Client: What are the starting sequences?

Consultant: The target, a DUF402 domain-containing protein from Alicyclobacillaceae: MALREGRVQQIHKREERGIDRSNEPFVIEKLVRRPGLVVVQRPAFEQGYTNHLREIYPQWGIAVSTCMDKGVPVKHPRLRFDHYVDLVKVWEDQEYIYVEDMYVDVLLYERSYYHIIDLEEFGQAIFSRQMSLAEARRVLDNTQRFVDSFKRSRLSYQVWKHKYGVHRRYP

The starting minibinder: MDLDSLSPRERFQVLADEAEAKFDAADAAGDPDSDGLSEEEKAELKDAIVAYVRSLDGSDDYPEYPDDLVNPVYEFDDR

Client: What is the site like?

Consultant: The target offers a helical face carrying F127, R129, L133 and R137, a strand running through Y113 to I117, and an aromatic-rich area around F45, F81 and Y84. Every structure and outcome here is a prediction, untested by experiment. Each mutant is compared with the template, the best design so far.

Client: Do P32R, in the loop after helix 1, and L56K, in helix 2, reduce the binder's hold on the target?

Consultant: No, the predicted hold is essentially unaffected, so the template stays. Binder P32 grazes target R129, while arginine finds no steady partner. Binder L56 packs against target I116, T143 and Q144 and makes backbone hydrogen bonds to Y114 and K151; lysine gives these up. The pose shifts, and new helix 1 contacts may compensate.

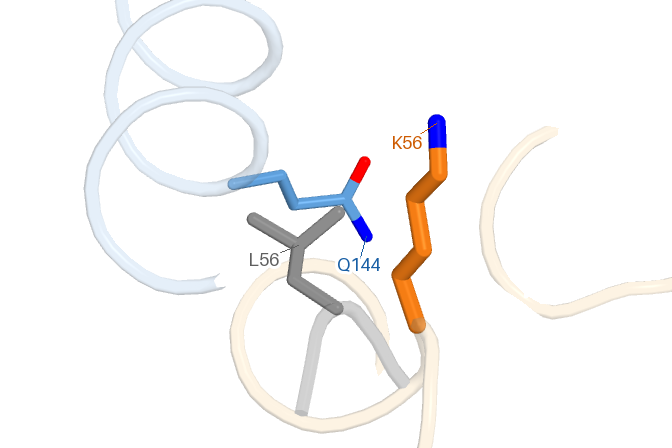
L56K near target Q144, with the old binder laid onto the new pose, the old side chain gray, the new one orange and target residues blue. Each close-up shows one of several predicted models, with close polar atoms joined by dashes; the discussion ignores those that don't recur across predictions.

Client: Explain whether D78R, in helix 3, gains or loses affinity.

Consultant: It gains predicted affinity and becomes the template. The aspartate hardly reaches target R21. Arginine forms a salt bridge with target D101, and its backbone hydrogen-bonds to that of target R21 and S22. A positive charge probably suits this acidic neighborhood better.

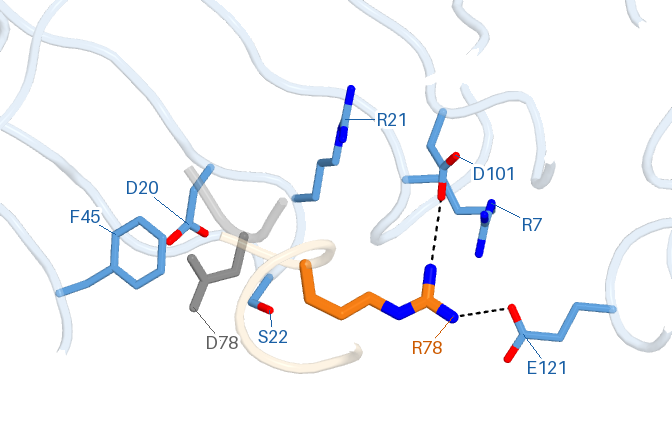
D78R with target D20, R21, S22 and D101.

Client: Might the mutant with E20I in helix 1 and L37Y in the following loop bind more poorly?

Consultant: Yes, poorer binding is expected, and both edits are dropped. Isoleucine still rests on target L133 but cannot keep the glutamate's salt bridge with target R137. Tyrosine meets target F127, as leucine does. The missing bridge is a plausible cause, though the tyrosine could also contribute.

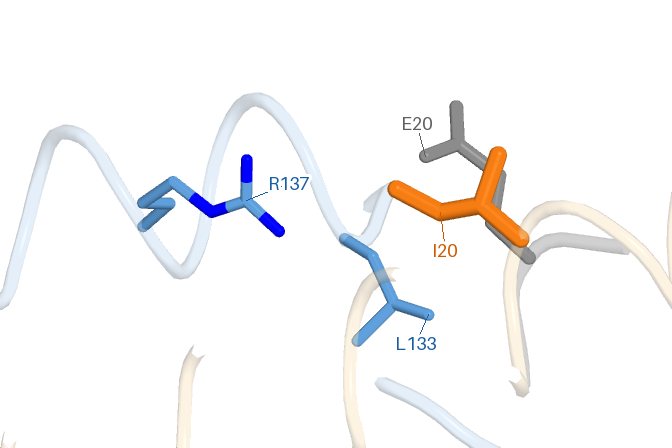
E20I with target L133 and R137.

Client: Do A16Y and D27W, both in helix 1, loosen the hold?

Consultant: Yes, the predicted hold is greatly reduced, with no reliable pose. In the template, binder A16 just brushes target L133 and R137, and binder D27 forms a salt bridge with target R129. Tyrosine may crowd the interface, and tryptophan removes the charge, but their effects cannot be separated.

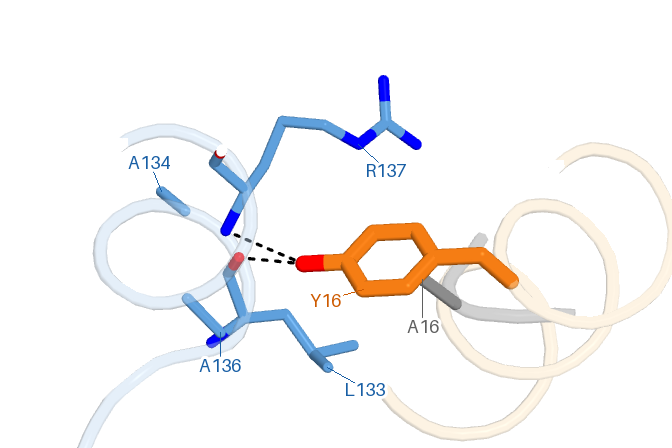
A16Y with target L133, A134, A136 and R137.

Client: Does Q13L, also in helix 1, gain or lose affinity?

Consultant: Neither; predicted affinity is conserved, and the template stands. Glutamine skims target R137 and D141, whereas leucine packs against R137. That extra contact apparently adds little.

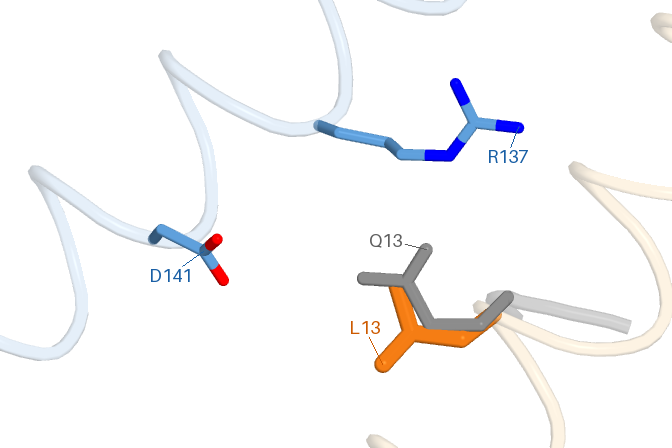
Q13L with target R137 and D141.

Client: Might F23N, further along that helix, weaken binding?

Consultant: Yes, weaker binding is expected, so phenylalanine stays. Its ring lies against target I126, R129 and L133, while the small, polar asparagine scarcely reaches the latter two. Binder E20 and L37 also lose their packing, suggesting that nonpolar bulk here helps seat the surrounding residues.

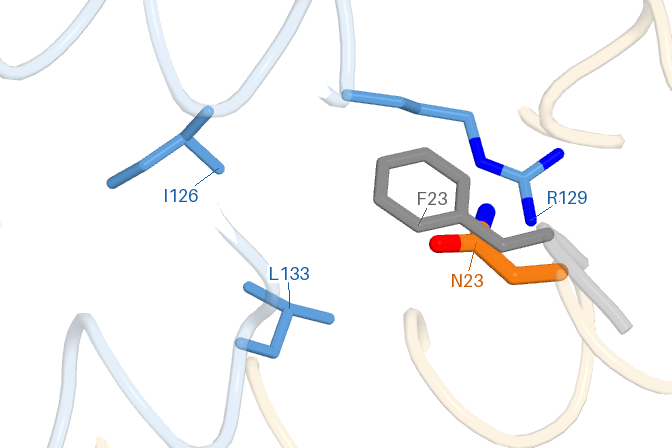
F23N with target I126, R129 and L133.

Client: Do L45A in helix 2 and V73K in helix 3 reduce the hold?

Consultant: Yes, the modelled hold is reduced, and neither is kept. Alanine still touches target F127, though with less side chain than leucine, and binder K42 loses that contact. Lysine retains valine's packing on target Y84 and I117 and adds a salt bridge with D118, but leaves L79. The new bridge seemingly cannot offset the lost nonpolar packing.

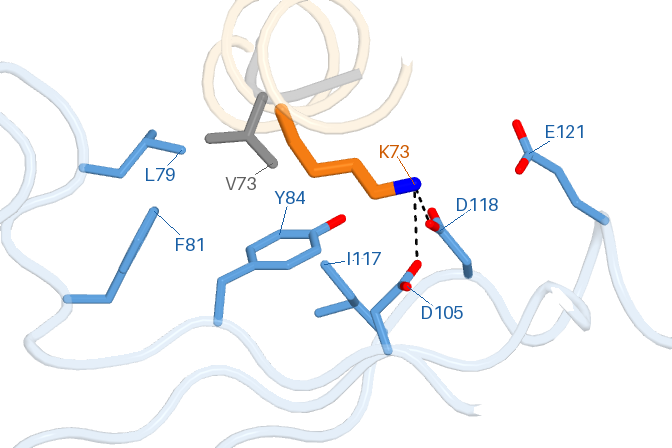
V73K with target L79, Y84, I117 and D118.

Client: Explain how affinity changes with E20V in helix 1 and F76V in helix 3.

Consultant: The mutant loses a great deal of predicted affinity and has no dependable pose. In the template, binder F76 fills a pocket of target F45, H52, S65, C67, H76, F81 and Y84, which valine is probably too small to occupy. Binder E20's salt bridge with target R137 is also impossible for valine, so neither edit takes sole blame.

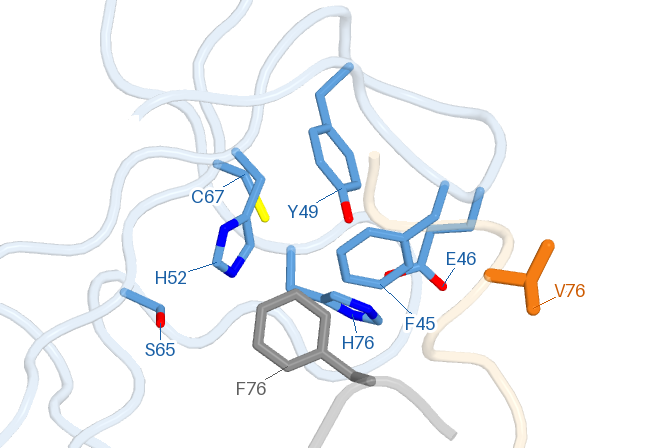
F76V laid onto the earlier design's pose, with target F45, H52, S65, C67 and H76.

Client: Might K42I, in helix 2, be expected to bind more poorly?

Consultant: Yes, poorer binding is predicted, so lysine remains. Both side chains pack against target F127, and far away binder R78 loses a backbone hydrogen bond to target S22. The local contacts do not explain the decline.

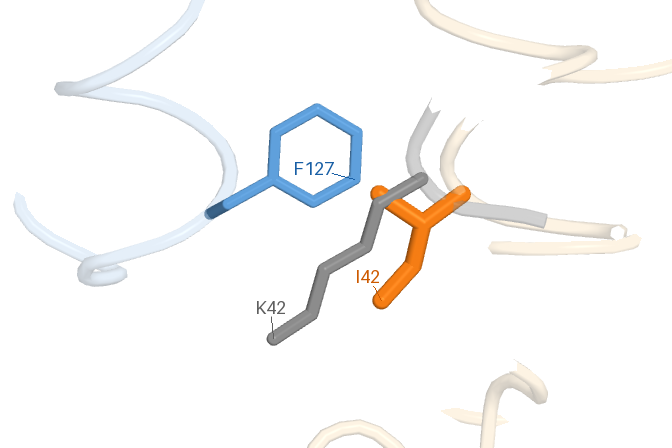
K42I with target F127.

Client: Do G58W, in the loop after helix 2, and V73L, in helix 3, reduce the hold?

Consultant: No, the predicted hold becomes firmer, and both edits enter the template. Glycine only skirts target Y114, but tryptophan spreads across target Y113, Y114, K151 and L155. Next door, binder D57 gains hydrogen bonds to target H115 and the I116 backbone. Leucine keeps valine's partners, target L79, Y84 and I117. Covering more nonpolar surface probably helps, though each edit's share is unknown.

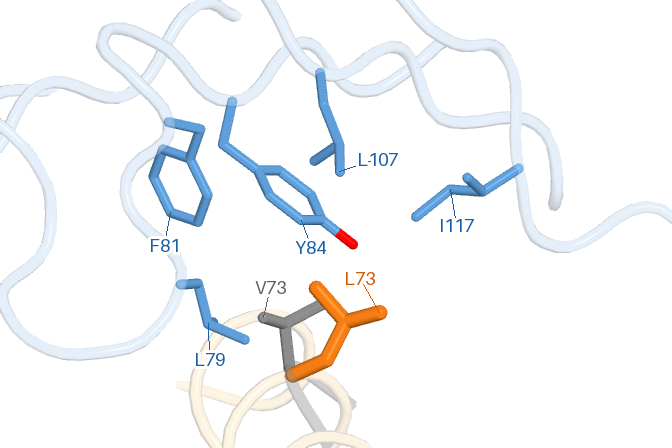
V73L with target L79, F81, Y84 and I117.

Client: Does L56M, in helix 2, gain or lose affinity?

Consultant: It loses predicted affinity and is set aside. Methionine keeps leucine's backbone hydrogen bond to target Y114 and its packing on Q144, adding I116 and T143. However, binder E20, D57 and Y62 lose interactions with target R137, H115 and Y113, respectively. The longer side chain may be accommodated at a cost elsewhere.

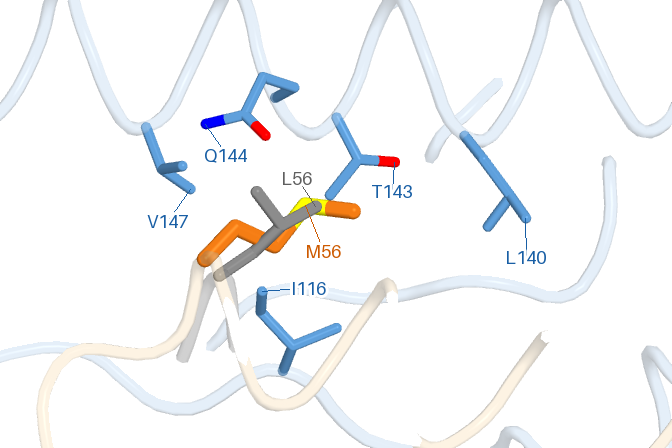
L56M with target I116, T143 and Q144.

Client: Might D35T, in the loop before helix 2, and K46S, within that helix, make binding poorer?

Consultant: No; this mutant should bind better by prediction, and it becomes the template. Threonine packs against target F127 and R129, which aspartate hardly reaches, and binder P32 gains a backbone hydrogen bond to R129. Serine touches target F127 as lysine does. The loop may settle closer, but either edit could be responsible.

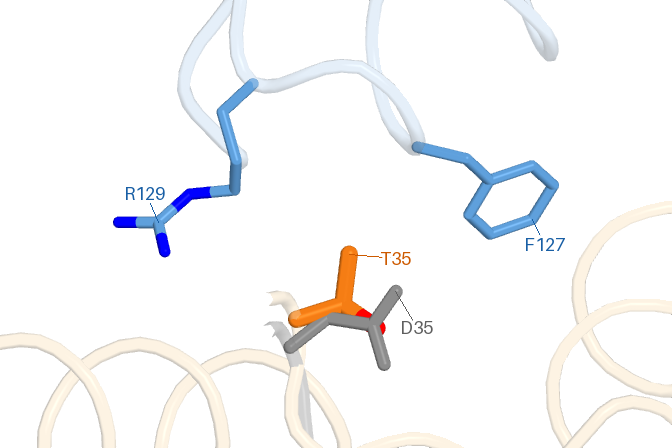
D35T with target F127 and R129.

Client: Do the loop edits P32D and Y62F reduce the hold?

Consultant: No, the computed hold is about the same, and the template is unchanged. Aspartate lacks proline's backbone hydrogen bond to target R129, and binder T35 and S46 shed some packing. Phenylalanine rests on target Y113 and H115 just as tyrosine does, suggesting that the hydroxyl is dispensable.

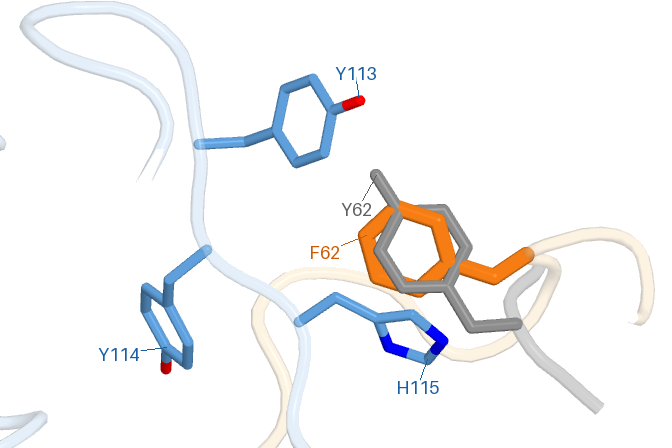
Y62F with target Y113, Y114 and H115.

Client: Explain whether E20Q in helix 1 with L56V in helix 2 gains or loses affinity.

Consultant: It loses predicted affinity heavily, so the template stays. Glutamine scarcely meets target L133, and both binder E20's and binder D17's salt bridges to target R137 disappear. Valine keeps target Q144 and the backbone bond to Y114, trades T143 for V147, and adds a backbone bond to K151. Every mutant lacking binder E20 has fared worse, which suggests its charge matters, but each carries a second edit.

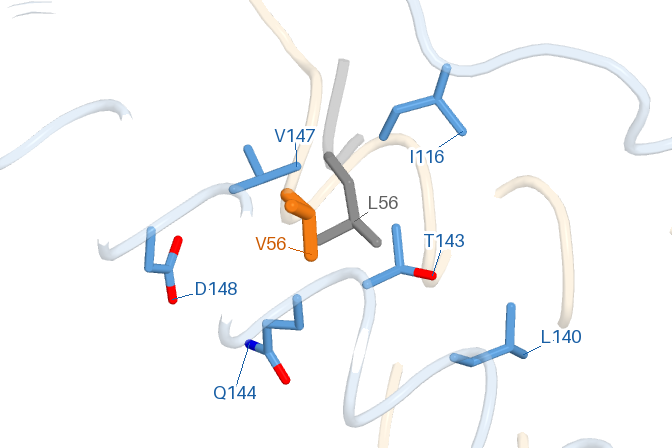
L56V with target T143, Q144 and V147.

Client: Might W58Y, in the loop after helix 2, bind more poorly?

Consultant: No; predicted binding is similar, and tryptophan stays. Tyrosine loses target K151 but still covers Y113, Y114 and L155, so either aromatic ring seems adequate.

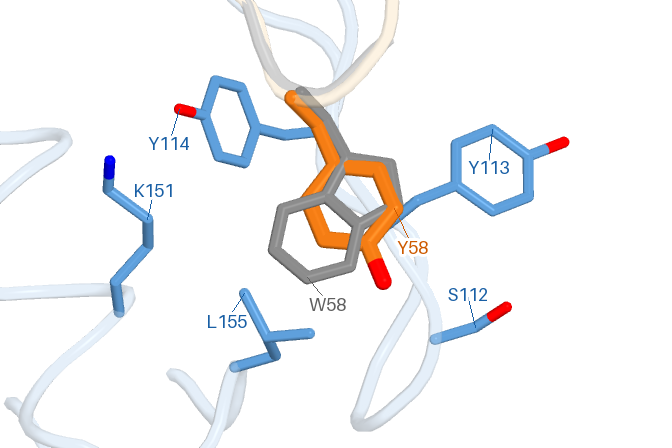
W58Y with target Y113, Y114, K151 and L155.

Client: Does F23M, in helix 1, reduce the hold?

Consultant: No, the modelled hold hardly changes, and phenylalanine is retained. Methionine keeps target I126 and R129, loses L133 and adds a backbone hydrogen bond to R129. Set beside asparagine, this suggests the position needs nonpolar bulk, not necessarily a ring.

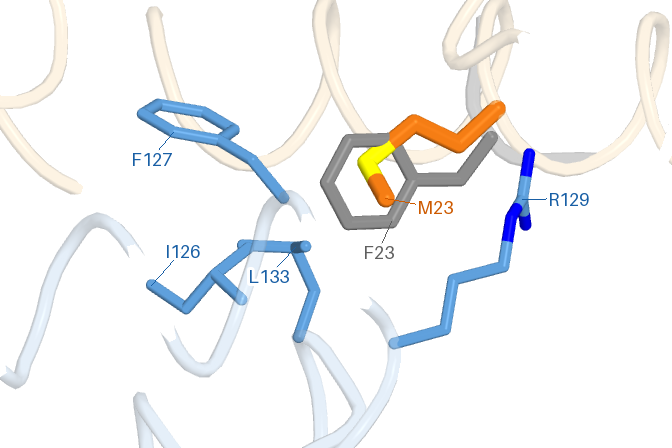
F23M with target I126, R129 and L133.

Client: Does L37E, in the loop before helix 2, gain or lose affinity?

Consultant: It loses predicted affinity sharply, leaving no trustworthy pose. In the template, leucine packs against target F127. Glutamate would put a charge against that nonpolar ring, probably at a steep cost in lost hydration.

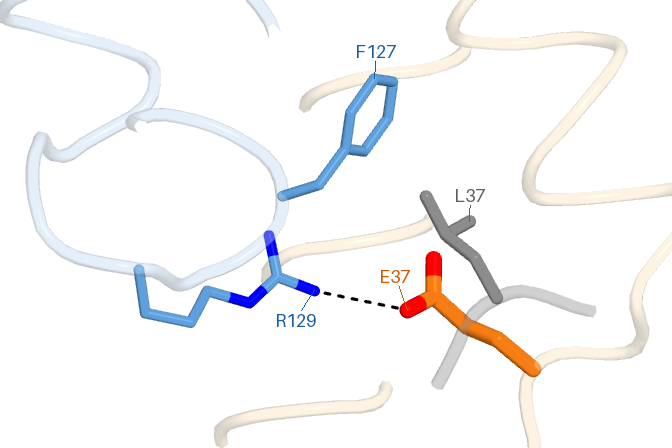
L37E with target F127 and R129.

Client: Which design is best overall?

Consultant: The one carrying D35T, K46S, G58W, V73L and D78R, predicted to bind far better than the start, with a confidently modelled interface: MDLDSLSPRERFQVLADEAEAKFDAADAAGDPDSTGLSEEEKAELSDAIVAYVRSLDWSDDYPEYPDDLVNPLYEFDRR

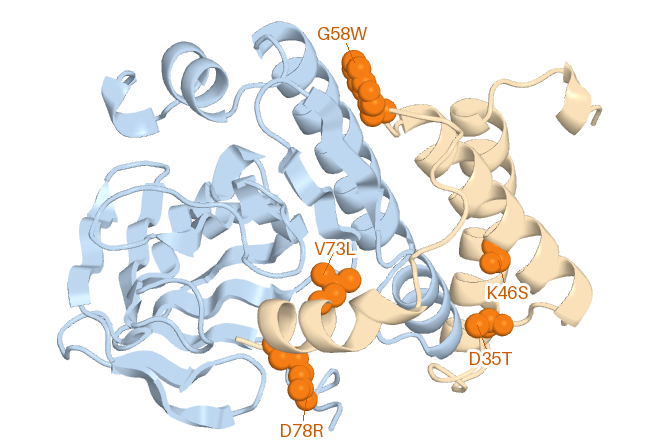
The whole final complex, with the target pale blue, the binder pale orange and side chains that differ from the start as orange spheres.

Client: So what does this target want from a binder?

Consultant: The predictions favor nonpolar packing bordered by matched charges. On the helical face, that means phenylalanine or methionine at binder 23 and leucine at 37, with binder T35, K42, L45 and S46 around target F127. Acids at binder 17, 20 and 27 pair with target R137 and R129.

Along the strand, they favor leucine at binder 56 and aromatic rings at 58 and 62 over target Y113, with binder D57 hydrogen-bonding alongside. In helix 3, they favor leucine at 73, phenylalanine in the pocket at 76, and arginine at 78, whose backbone bonds to target R21 and S22 persist in the final design although its salt bridge does not.

The clearest things to avoid are a charge at binder 37, a small polar residue at 23, isoleucine at 42 and methionine at 56. Paired edits also caution against removing the acids at 20 and 27, adding bulk at 16, shrinking 45 or 76, and placing lysine at 73.